# Shaping a minibinder against thioredoxin

The target is thioredoxin from leotiomyceta.

Target sequence: MSNVVTLKDKAEFDELLKSGRPVAVQAHAEWCGPCKAISPIFEKHSSNTSYSDIVFARFDTDEVADLSQELGIRSIPAFFAFKDGNKVDGVTGANPPALEALLKGLKAPNAEA

Starting binder: PSIPEMIDMAVENANTYGELAQYLGRVMDPIEKLKKSDPKKAAEYTEMVIEAYEKRAVKLANQ

In silico complex, binder last:
């Protein structure tokens, strides 16, 4: 059901960005109630064939604090979209319509134009 | 209350994204526990949470 990769450190995140595929990342923590509610939605999107070109990942902000700081996370859940190694979108909070919009924008072919 | 009843209560009582996410997050705990003994039913309940969450969140976005 889920194709979400759990990142254990920043090096794994950096390696994902090298893949050349768009990356959608969830920042969460085990104590975060709102994260528990939206995580299944993120996981369902990861199995949606419309998003098959996107790499879905998540990391625990307490476990990967350096990545959390680099991304400027002030509250969780938070979602980030990366294309060609660059952040191109972000969503703060457990907002399913905003998350879907982030993914739809990331799914669109990047014409580089 | 049953998991479906907990979902309905969460959606009915939530007036903000924060409340909706918090209340549905509580429902995920018994669903996660159920995965060990009845993974098909746990998946069914998870889909119910997703549908209820998305439907209610759209209504909140339109306010």
């Amino acid at each position: 059901m889920s194709n979400v990769v759990t990142l254990k450190d920043k090096a794994e995140f950096d390696e994902l960005l090298k893949s050349g595929r768009p990356v959608a990342v969830q920042a969460h923590a085990e104590w975060c109630g709102p994260c528990k509610a939206i995580s299944p939605i993120f996981e369902k999107h990861s199995s949606n064939t419309s998003y098959s070109d996107i790499v879905f990942a998540r990391f625990d902000t307490d476990e990967v604090a350096d990545l959390s700081q680099e991304l400027g996370i002030r509250s969780i859940p938070a979602f980030f979209a990366f294309k060609d190694g660059n952040k191109v979108d972000g969503v703060t909070g457990a907002n399913p319509p905003a998350l879907e919009a982030l993914l739809k924008g990331l799914k669109a072919p990047n014409a580089e134009a | 209350p049953s998991i479906p009843e907990m979902i309905d209560m969460a959606v009915e009582n939530a007036n903000t994204y924060g409340e909706l996410a918090q209340y549905l997050g509580r429902v995920m705990d018994p669903i996660e526990k159920l995965k060990k003994s009845d993974p098909k039913k746990a998946a069914e309940y998870t889909e119910m949470v997703i549908e209820a969450y998305e439907k209610r969140a759209v209504k909140l976005a339109n306010q």

Every structure and binding outcome here is predicted by computation, and none has been measured.

## Around the target's K36 and K44

What happens when the starting binder takes G18E and E47D together?

The pair is predicted to bind more tightly and becomes the working design. Binder position 18, in helix 2, has no lasting target contact before or after. In helix 3, the shorter D47 gives up the packing and salt bridge that E47 makes with target K44, and binder E54 pairs with that lysine instead. The new pairing may be better placed, but neither substitution can be credited alone.

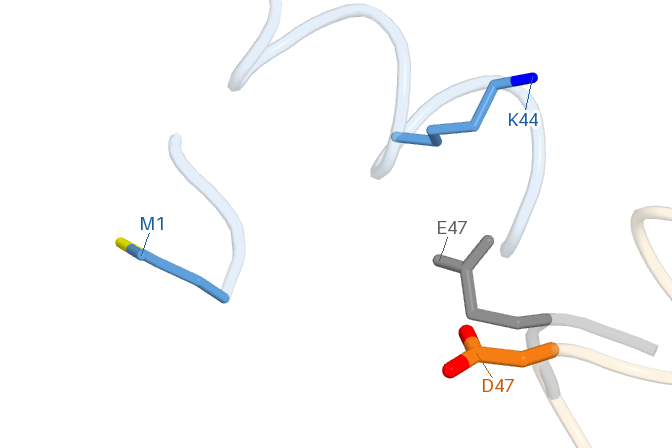
E47D near target M1 and K44, with the old side chain in gray, the new one in orange and target residues in blue. In every panel, a dashed line is a polar contact in that particular model; the description keeps to bonds found in a majority of the models.

Does D29E, which lengthens an acid in helix 2, change anything?

It is predicted to be neutral, so D29 stays. Either acid forms a salt bridge with target K36, whose long, flexible side chain can probably accommodate the difference in reach.

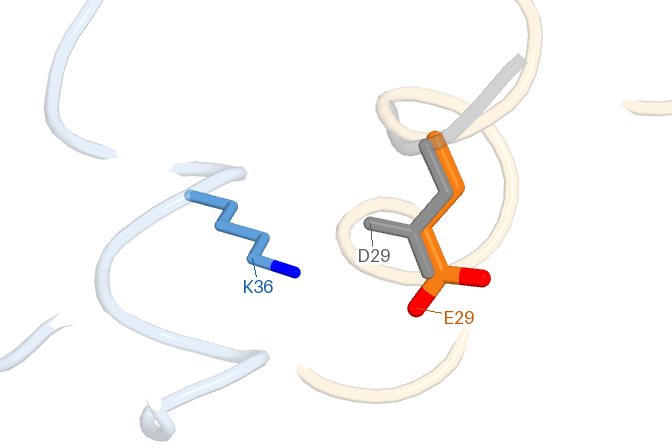
D29E beside target K36.

## The surface facing target P34, A37 and N95

How does A21V in helix 2 fare?

This substitution is computed to be strongly unfavorable and is dropped. Binder A21 rests against target P34, whereas the valine variant has no reliable modelled placement. Valine branches close to the backbone, and the likely problem is a gap with room for little more than a methyl group.

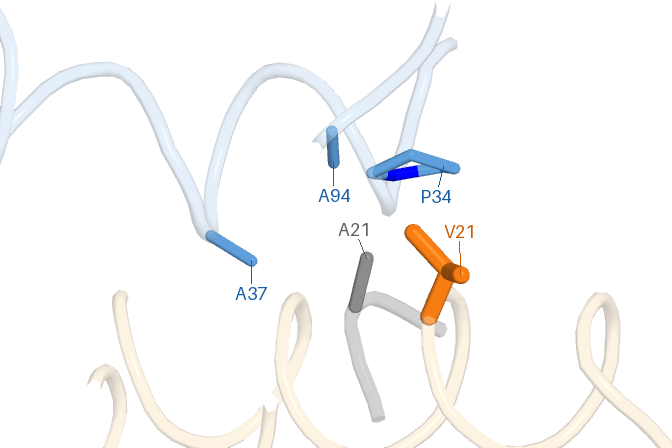
A21V with target P34, A37 and A94.

What comes of removing a hydroxyl from helix 2 with Y17F?

The variant is predicted to bind more tightly, and F17 joins the working design. Both rings lie against N95 in a target loop, so the contacts do not explain the gain. The tyrosine makes no steady hydrogen bond to the target, and a less polar side chain may simply be easier to bury.

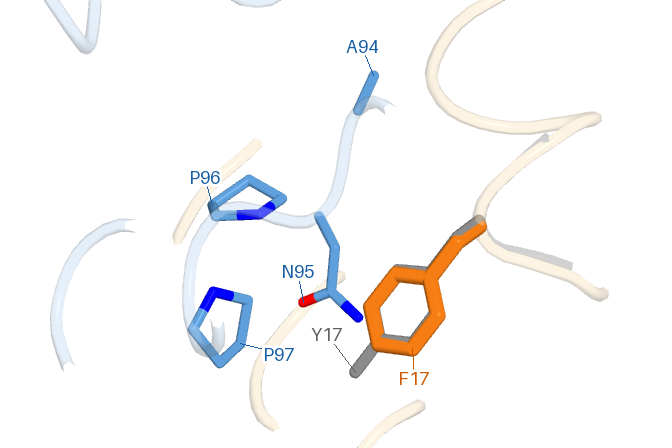
Y17F beside target A94, N95, P96 and P97.

Does exchanging a ring for a small branched side chain, Y45V, matter?

Predicted binding is about the same, and the working design keeps Y45. Although this position belongs to helix 3, neither residue engages the target steadily, which probably accounts for the tolerance.

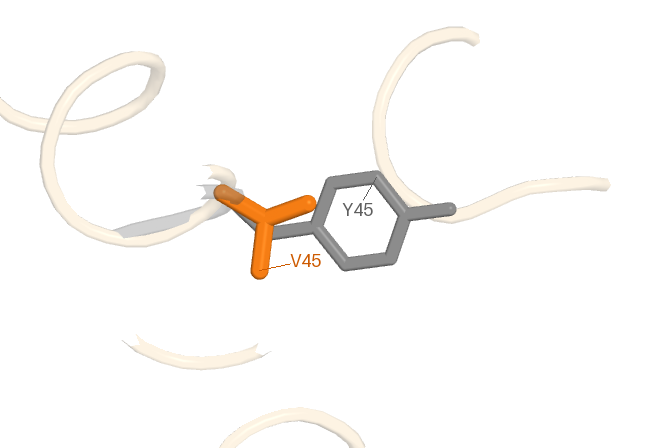
Y45V, with no target residue near enough to draw.

What is the effect of combining A21K with E54Q?

The combination is predicted to be severely deleterious and is set aside. Beforehand, binder A21 meets target P34, while binder E54 lies against target I41 and pairs with K44. Afterward, no dependable complex emerges. Lysine may crowd the alanine site, and neutral glutamine cannot form a salt bridge, but this round cannot separate those effects.

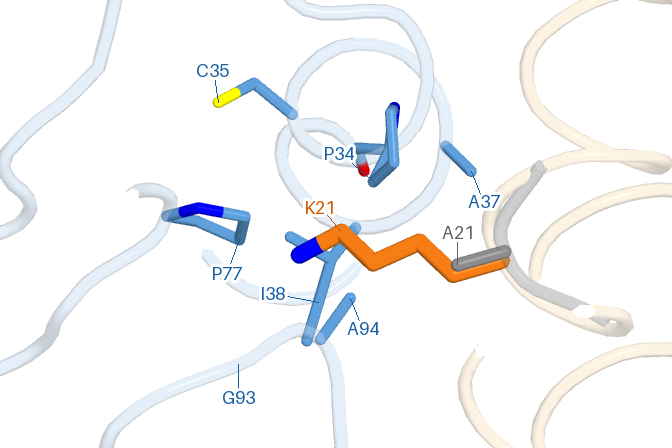
A21K laid onto the earlier design's pose, among target P34, C35, A37, I38, P77, G93 and A94.

How does the binder respond to Y53N in helix 3?

The substitution is predicted to be neutral, and Y53 remains. The tyrosine spreads across target A37, I38, I41 and P96 and hydrogen bonds to the backbone of A94. Asparagine keeps the contact with target I41 and bonds to the backbone of A37 instead. That bond may offset the lost packing, so a broad footprint need not make a residue indispensable.

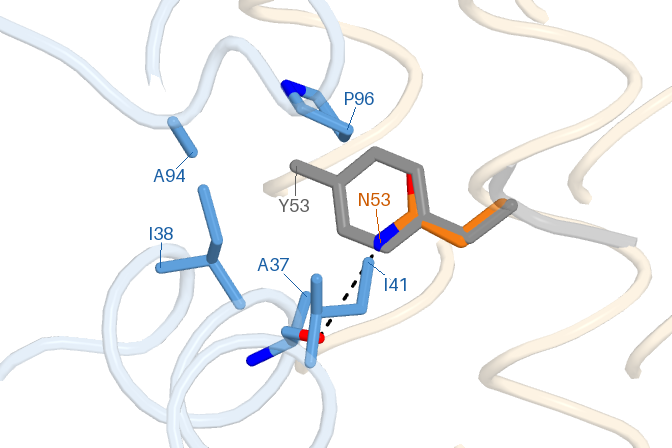
Y53N with target A37, I38, I41, A94 and P96.

What does the extra methyl group of S37T do?

It leaves computed binding essentially unchanged and is not adopted. Binder position 37, in helix 2, has no persistent target contact as serine or threonine, so the interface probably feels little of the change.

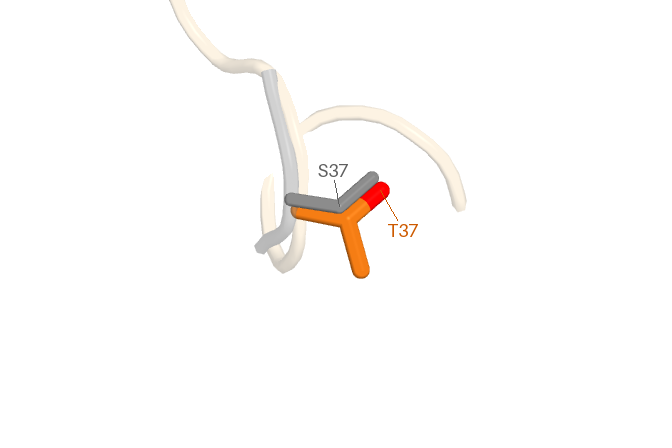
S37T, with no target residue close enough to show.

What follows when L24K puts a charge in helix 2?

The variant is predicted to bind far more weakly, so L24 is retained. The leucine only grazes target A37, yet with lysine the binder cannot be placed with confidence. A charge may be costly beside this nonpolar patch, or the leucine may support the binder's own fold. The light contact alone does not explain so large a loss.

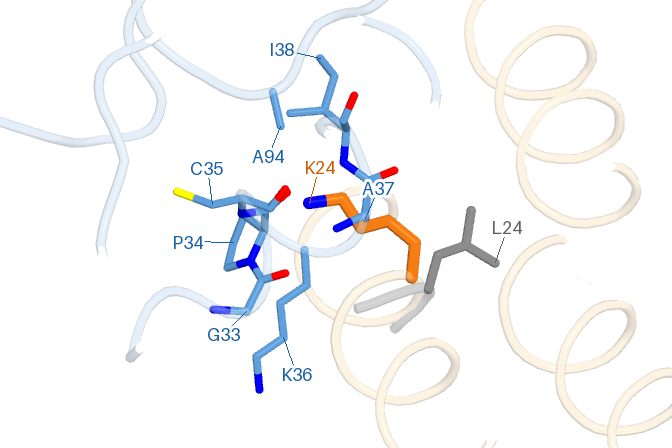
L24K superimposed on the earlier design's pose, with target G33 through I38 and A94.

## Along the target's P40, I41 and P96

How do Y53E and A57V perform together in helix 3?

They are computed to be highly unfavorable, and neither is kept. Binder E53 still touches target A37 and I41 but loses I38, P96 and the backbone bond to A94. Binder V57, like alanine, sits against target P96 and P97. Nearby, binder I50 loses target I41 and K44, and binder E54 loses I41. Since Y53N is tolerated, the missing ring seems a less likely cause than the added charge or the extra bulk at 57.

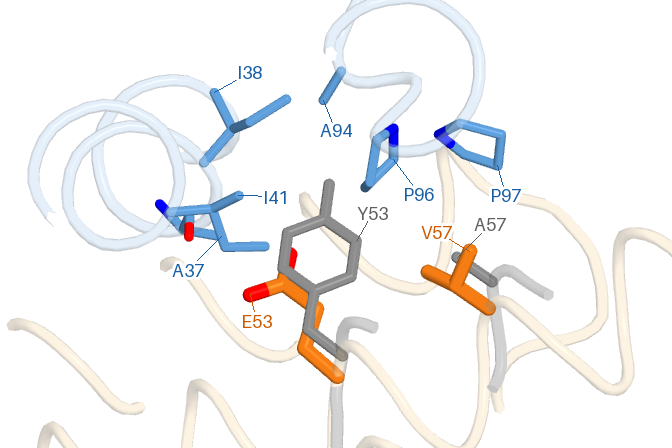
Y53E and A57V with target A37, I38, I41, A94, P96 and P97.

What about the chemically conservative pair I50L and E54D?

Much weaker binding is predicted, and the working design stands. Binder L50 holds target P40 and I41 but loses K44, while the shorter D54 loses both the I41 contact and the K44 salt bridge.

The changes spread along the interface. Binder F17 moves from target N95 to P96, and binder M28 gains target A37. Binder Y53 leaves target I38 and switches its backbone bond from A94 to A37. This suggests that the whole binder settles differently when its hold on target K44 loosens.

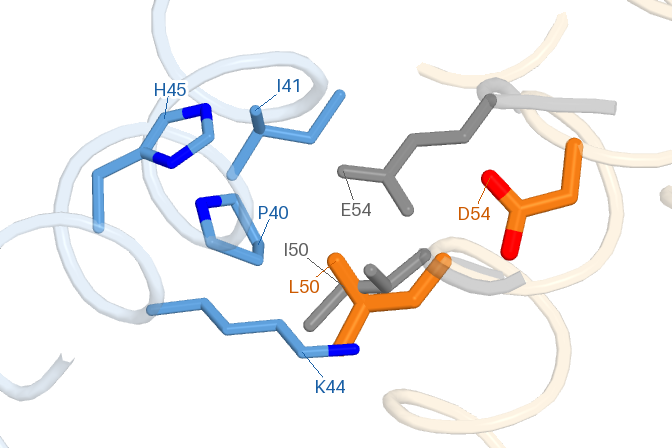
I50L and E54D opposite target P40, I41, K44 and H45.

Where does G25E combined with I50M lead?

This round is predicted to be strongly deleterious, and both substitutions are discarded. Binder G25 in helix 2 brushes target G33, K36 and A37, and binder I50 covers target P40, I41 and K44. The variant yields no trustworthy arrangement to compare. Glutamate may not fit where glycine does, though flexible methionine could also contribute.

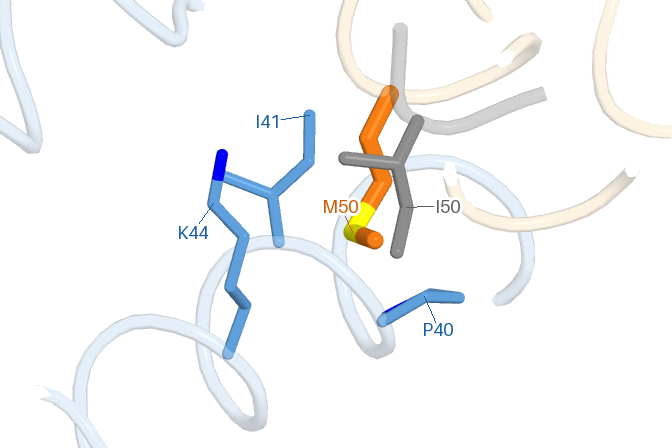
I50M with target P40, I41 and K44.

## Helix 2 at positions 17 and 25

What does a larger ring, F17W, bring?

It is computed to be very unfavorable and is not carried forward. Tryptophan keeps target N95 and adds P96 and P97, while binder M28 gains target A37. However, binder Y53 loses target I38 and trades its backbone bond from A94 to A37, and binder E54 comes off target I41. The bulky ring may earn its new contacts by displacing helix 3.

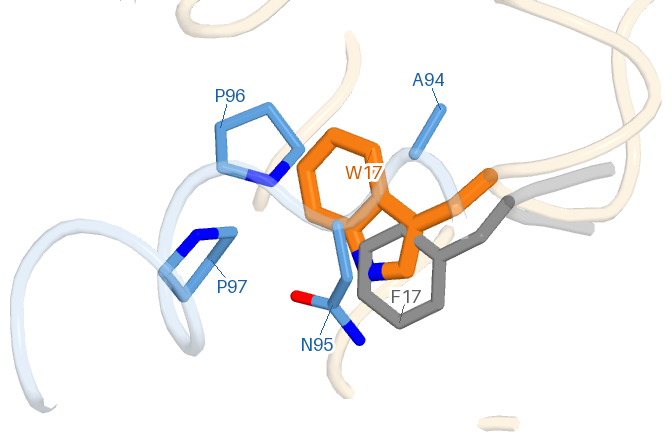
F17W against target A94, N95, P96 and P97.

How does G25P affect the design?

The proline variant is predicted to bind much more weakly, so G25 stays. Glycine's glancing approach to target G33, K36 and A37 gives way to an uncertain placement of the binder. Proline adds bulk and lacks the amide hydrogen used in helical bonding, and either property could be responsible.

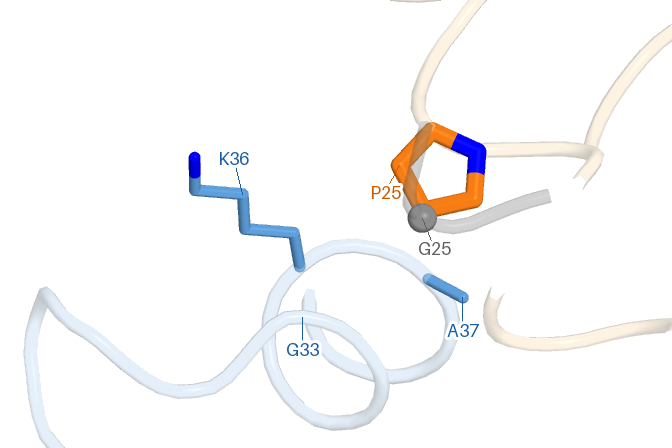
G25P near target G33, K36 and A37.

What happens when F17L replaces the ring with an aliphatic side chain?

The substitution is predicted to be beneficial, and L17 enters the working design. Leucine lies against target N95 just as phenylalanine does, so no new contact explains the gain. Leucine is favored over phenylalanine, and phenylalanine over both tyrosine and tryptophan, which suggests that a compact nonpolar group best suits this loop.

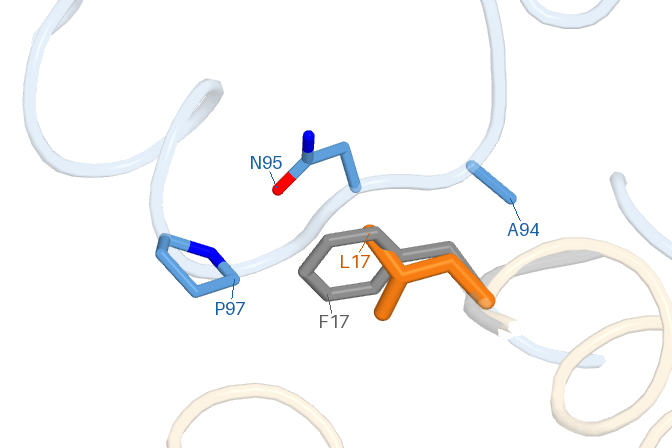
F17L beside target A94, N95 and P97.

## Binder positions 21 and 50

What results from placing rings in both helices with A21H and I50Y?

The pair is computed to be markedly unfavorable and is rejected. Binder A21 ordinarily meets target P34, and binder I50 meets target P40, I41 and K44, but the variant's position is too uncertain to assign contacts. Crowding is plausible at either site.

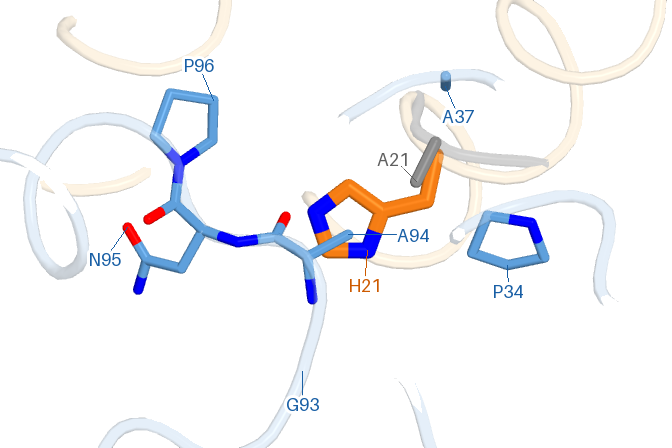
A21H overlaid on the earlier design's pose, with target P34, A37 and G93 through P96.

How does I50L behave on its own?

It is predicted to bind more weakly, and I50 is kept. Both isomers touch target P40, I41 and K44, so the difference may lie in how their branching fits the target helix. The larger loss with I50L and E54D together hints that shortening E54 has its own cost, although that round has F17 in place of L17.

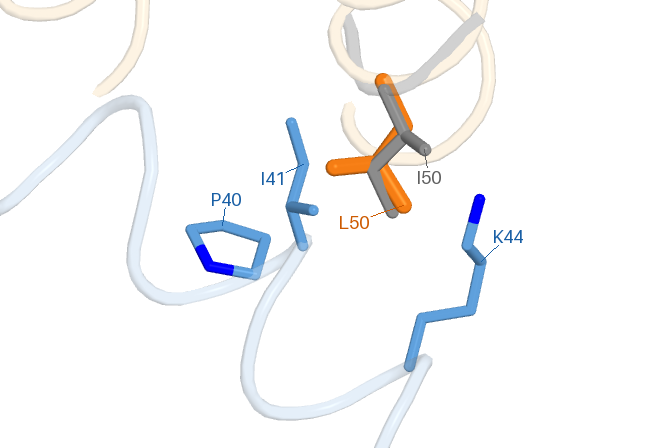
I50L opposite target P40, I41 and K44.

And what does I50W do at the same site?

Tryptophan is predicted to be severely deleterious, leaving the working design unchanged. It retains target I41 and K44 but loses P40, and binder E54 no longer forms its salt bridge with target K44. The broad ring probably fits poorly and disturbs the neighboring charge pair.

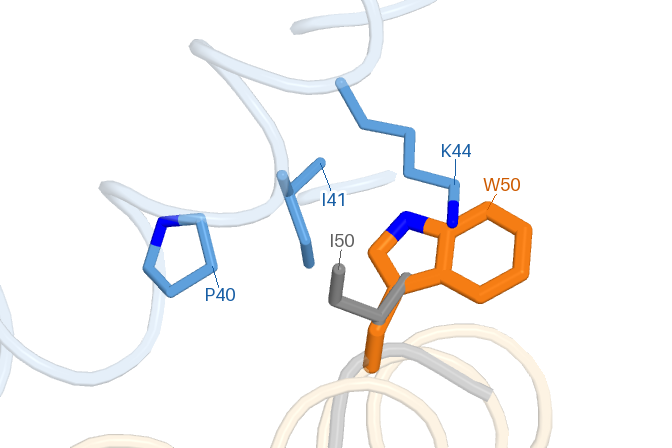
I50W alongside target P40, I41 and K44.

What is the outcome of A21L?

Far weaker binding is predicted, so A21 remains. Alanine nestles against target P34, whereas the leucine variant finds no convincing bound position. Leucine is nonpolar and forms helices readily, so this result, alongside A21V, points to size as the likely limit.

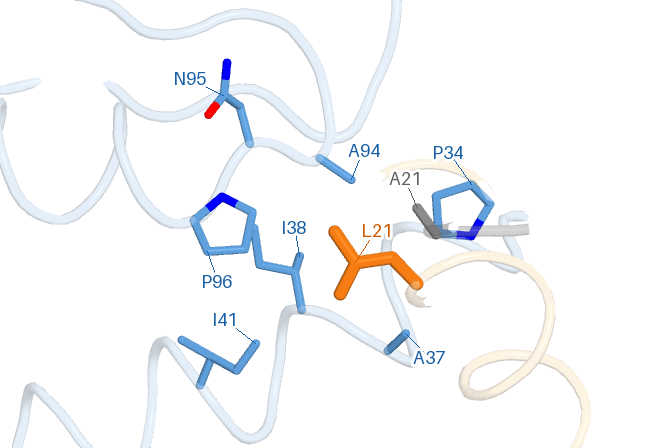
A21L among target P34, A37, I38, I41, A94, N95 and P96.

## The interface as a whole

The best design carries Y17L, G18E and E47D. Its complex is modelled with confidence, and it is predicted to bind far more tightly than the starting binder.

Final sequence: PSIPEMIDMAVENANTLEELAQYLGRVMDPIEKLKKSDPKKAAEYTDMVIEAYEKRAVKLANQ

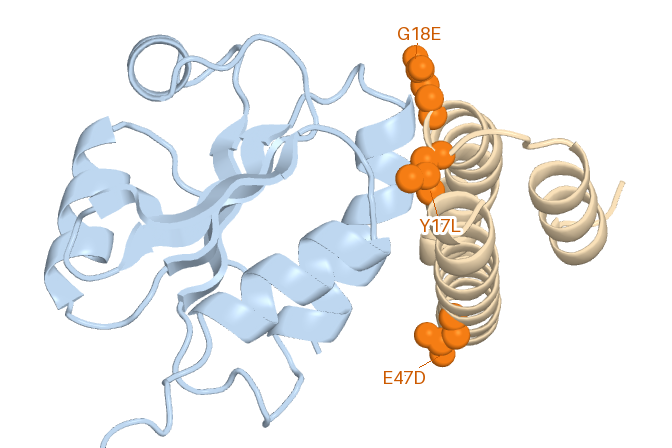
The final complex, with the target in pale blue, the binder in pale orange and side chains that differ from the start as orange spheres.

On binder helix 2, the predictions favor a compact hydrophobic residue at 17 against target N95, with leucine the best of those tried. They also favor keeping the small A21 against target P34, along with L24 and G25 near target A37. Binder M28 rests against target K36, and either acid at 29 can pair with that lysine.

On helix 3, they favor isoleucine at 50 across target P40, I41 and K44, with binder E54 reaching K44, although position 54 is never changed alone. Binder T46 meets target P40, and binder A57 meets target P96 and P97. Position 53 accepts tyrosine or asparagine, both uncharged and able to hydrogen bond to the target backbone.

The predictions argue against larger side chains at binder position 21, lysine at 24, proline at 25, leucine at 50 and tryptophan at 17 or 50. G25E, Y53E, A57V and replacements of E54 also warrant caution, though the evidence against them comes only from paired substitutions.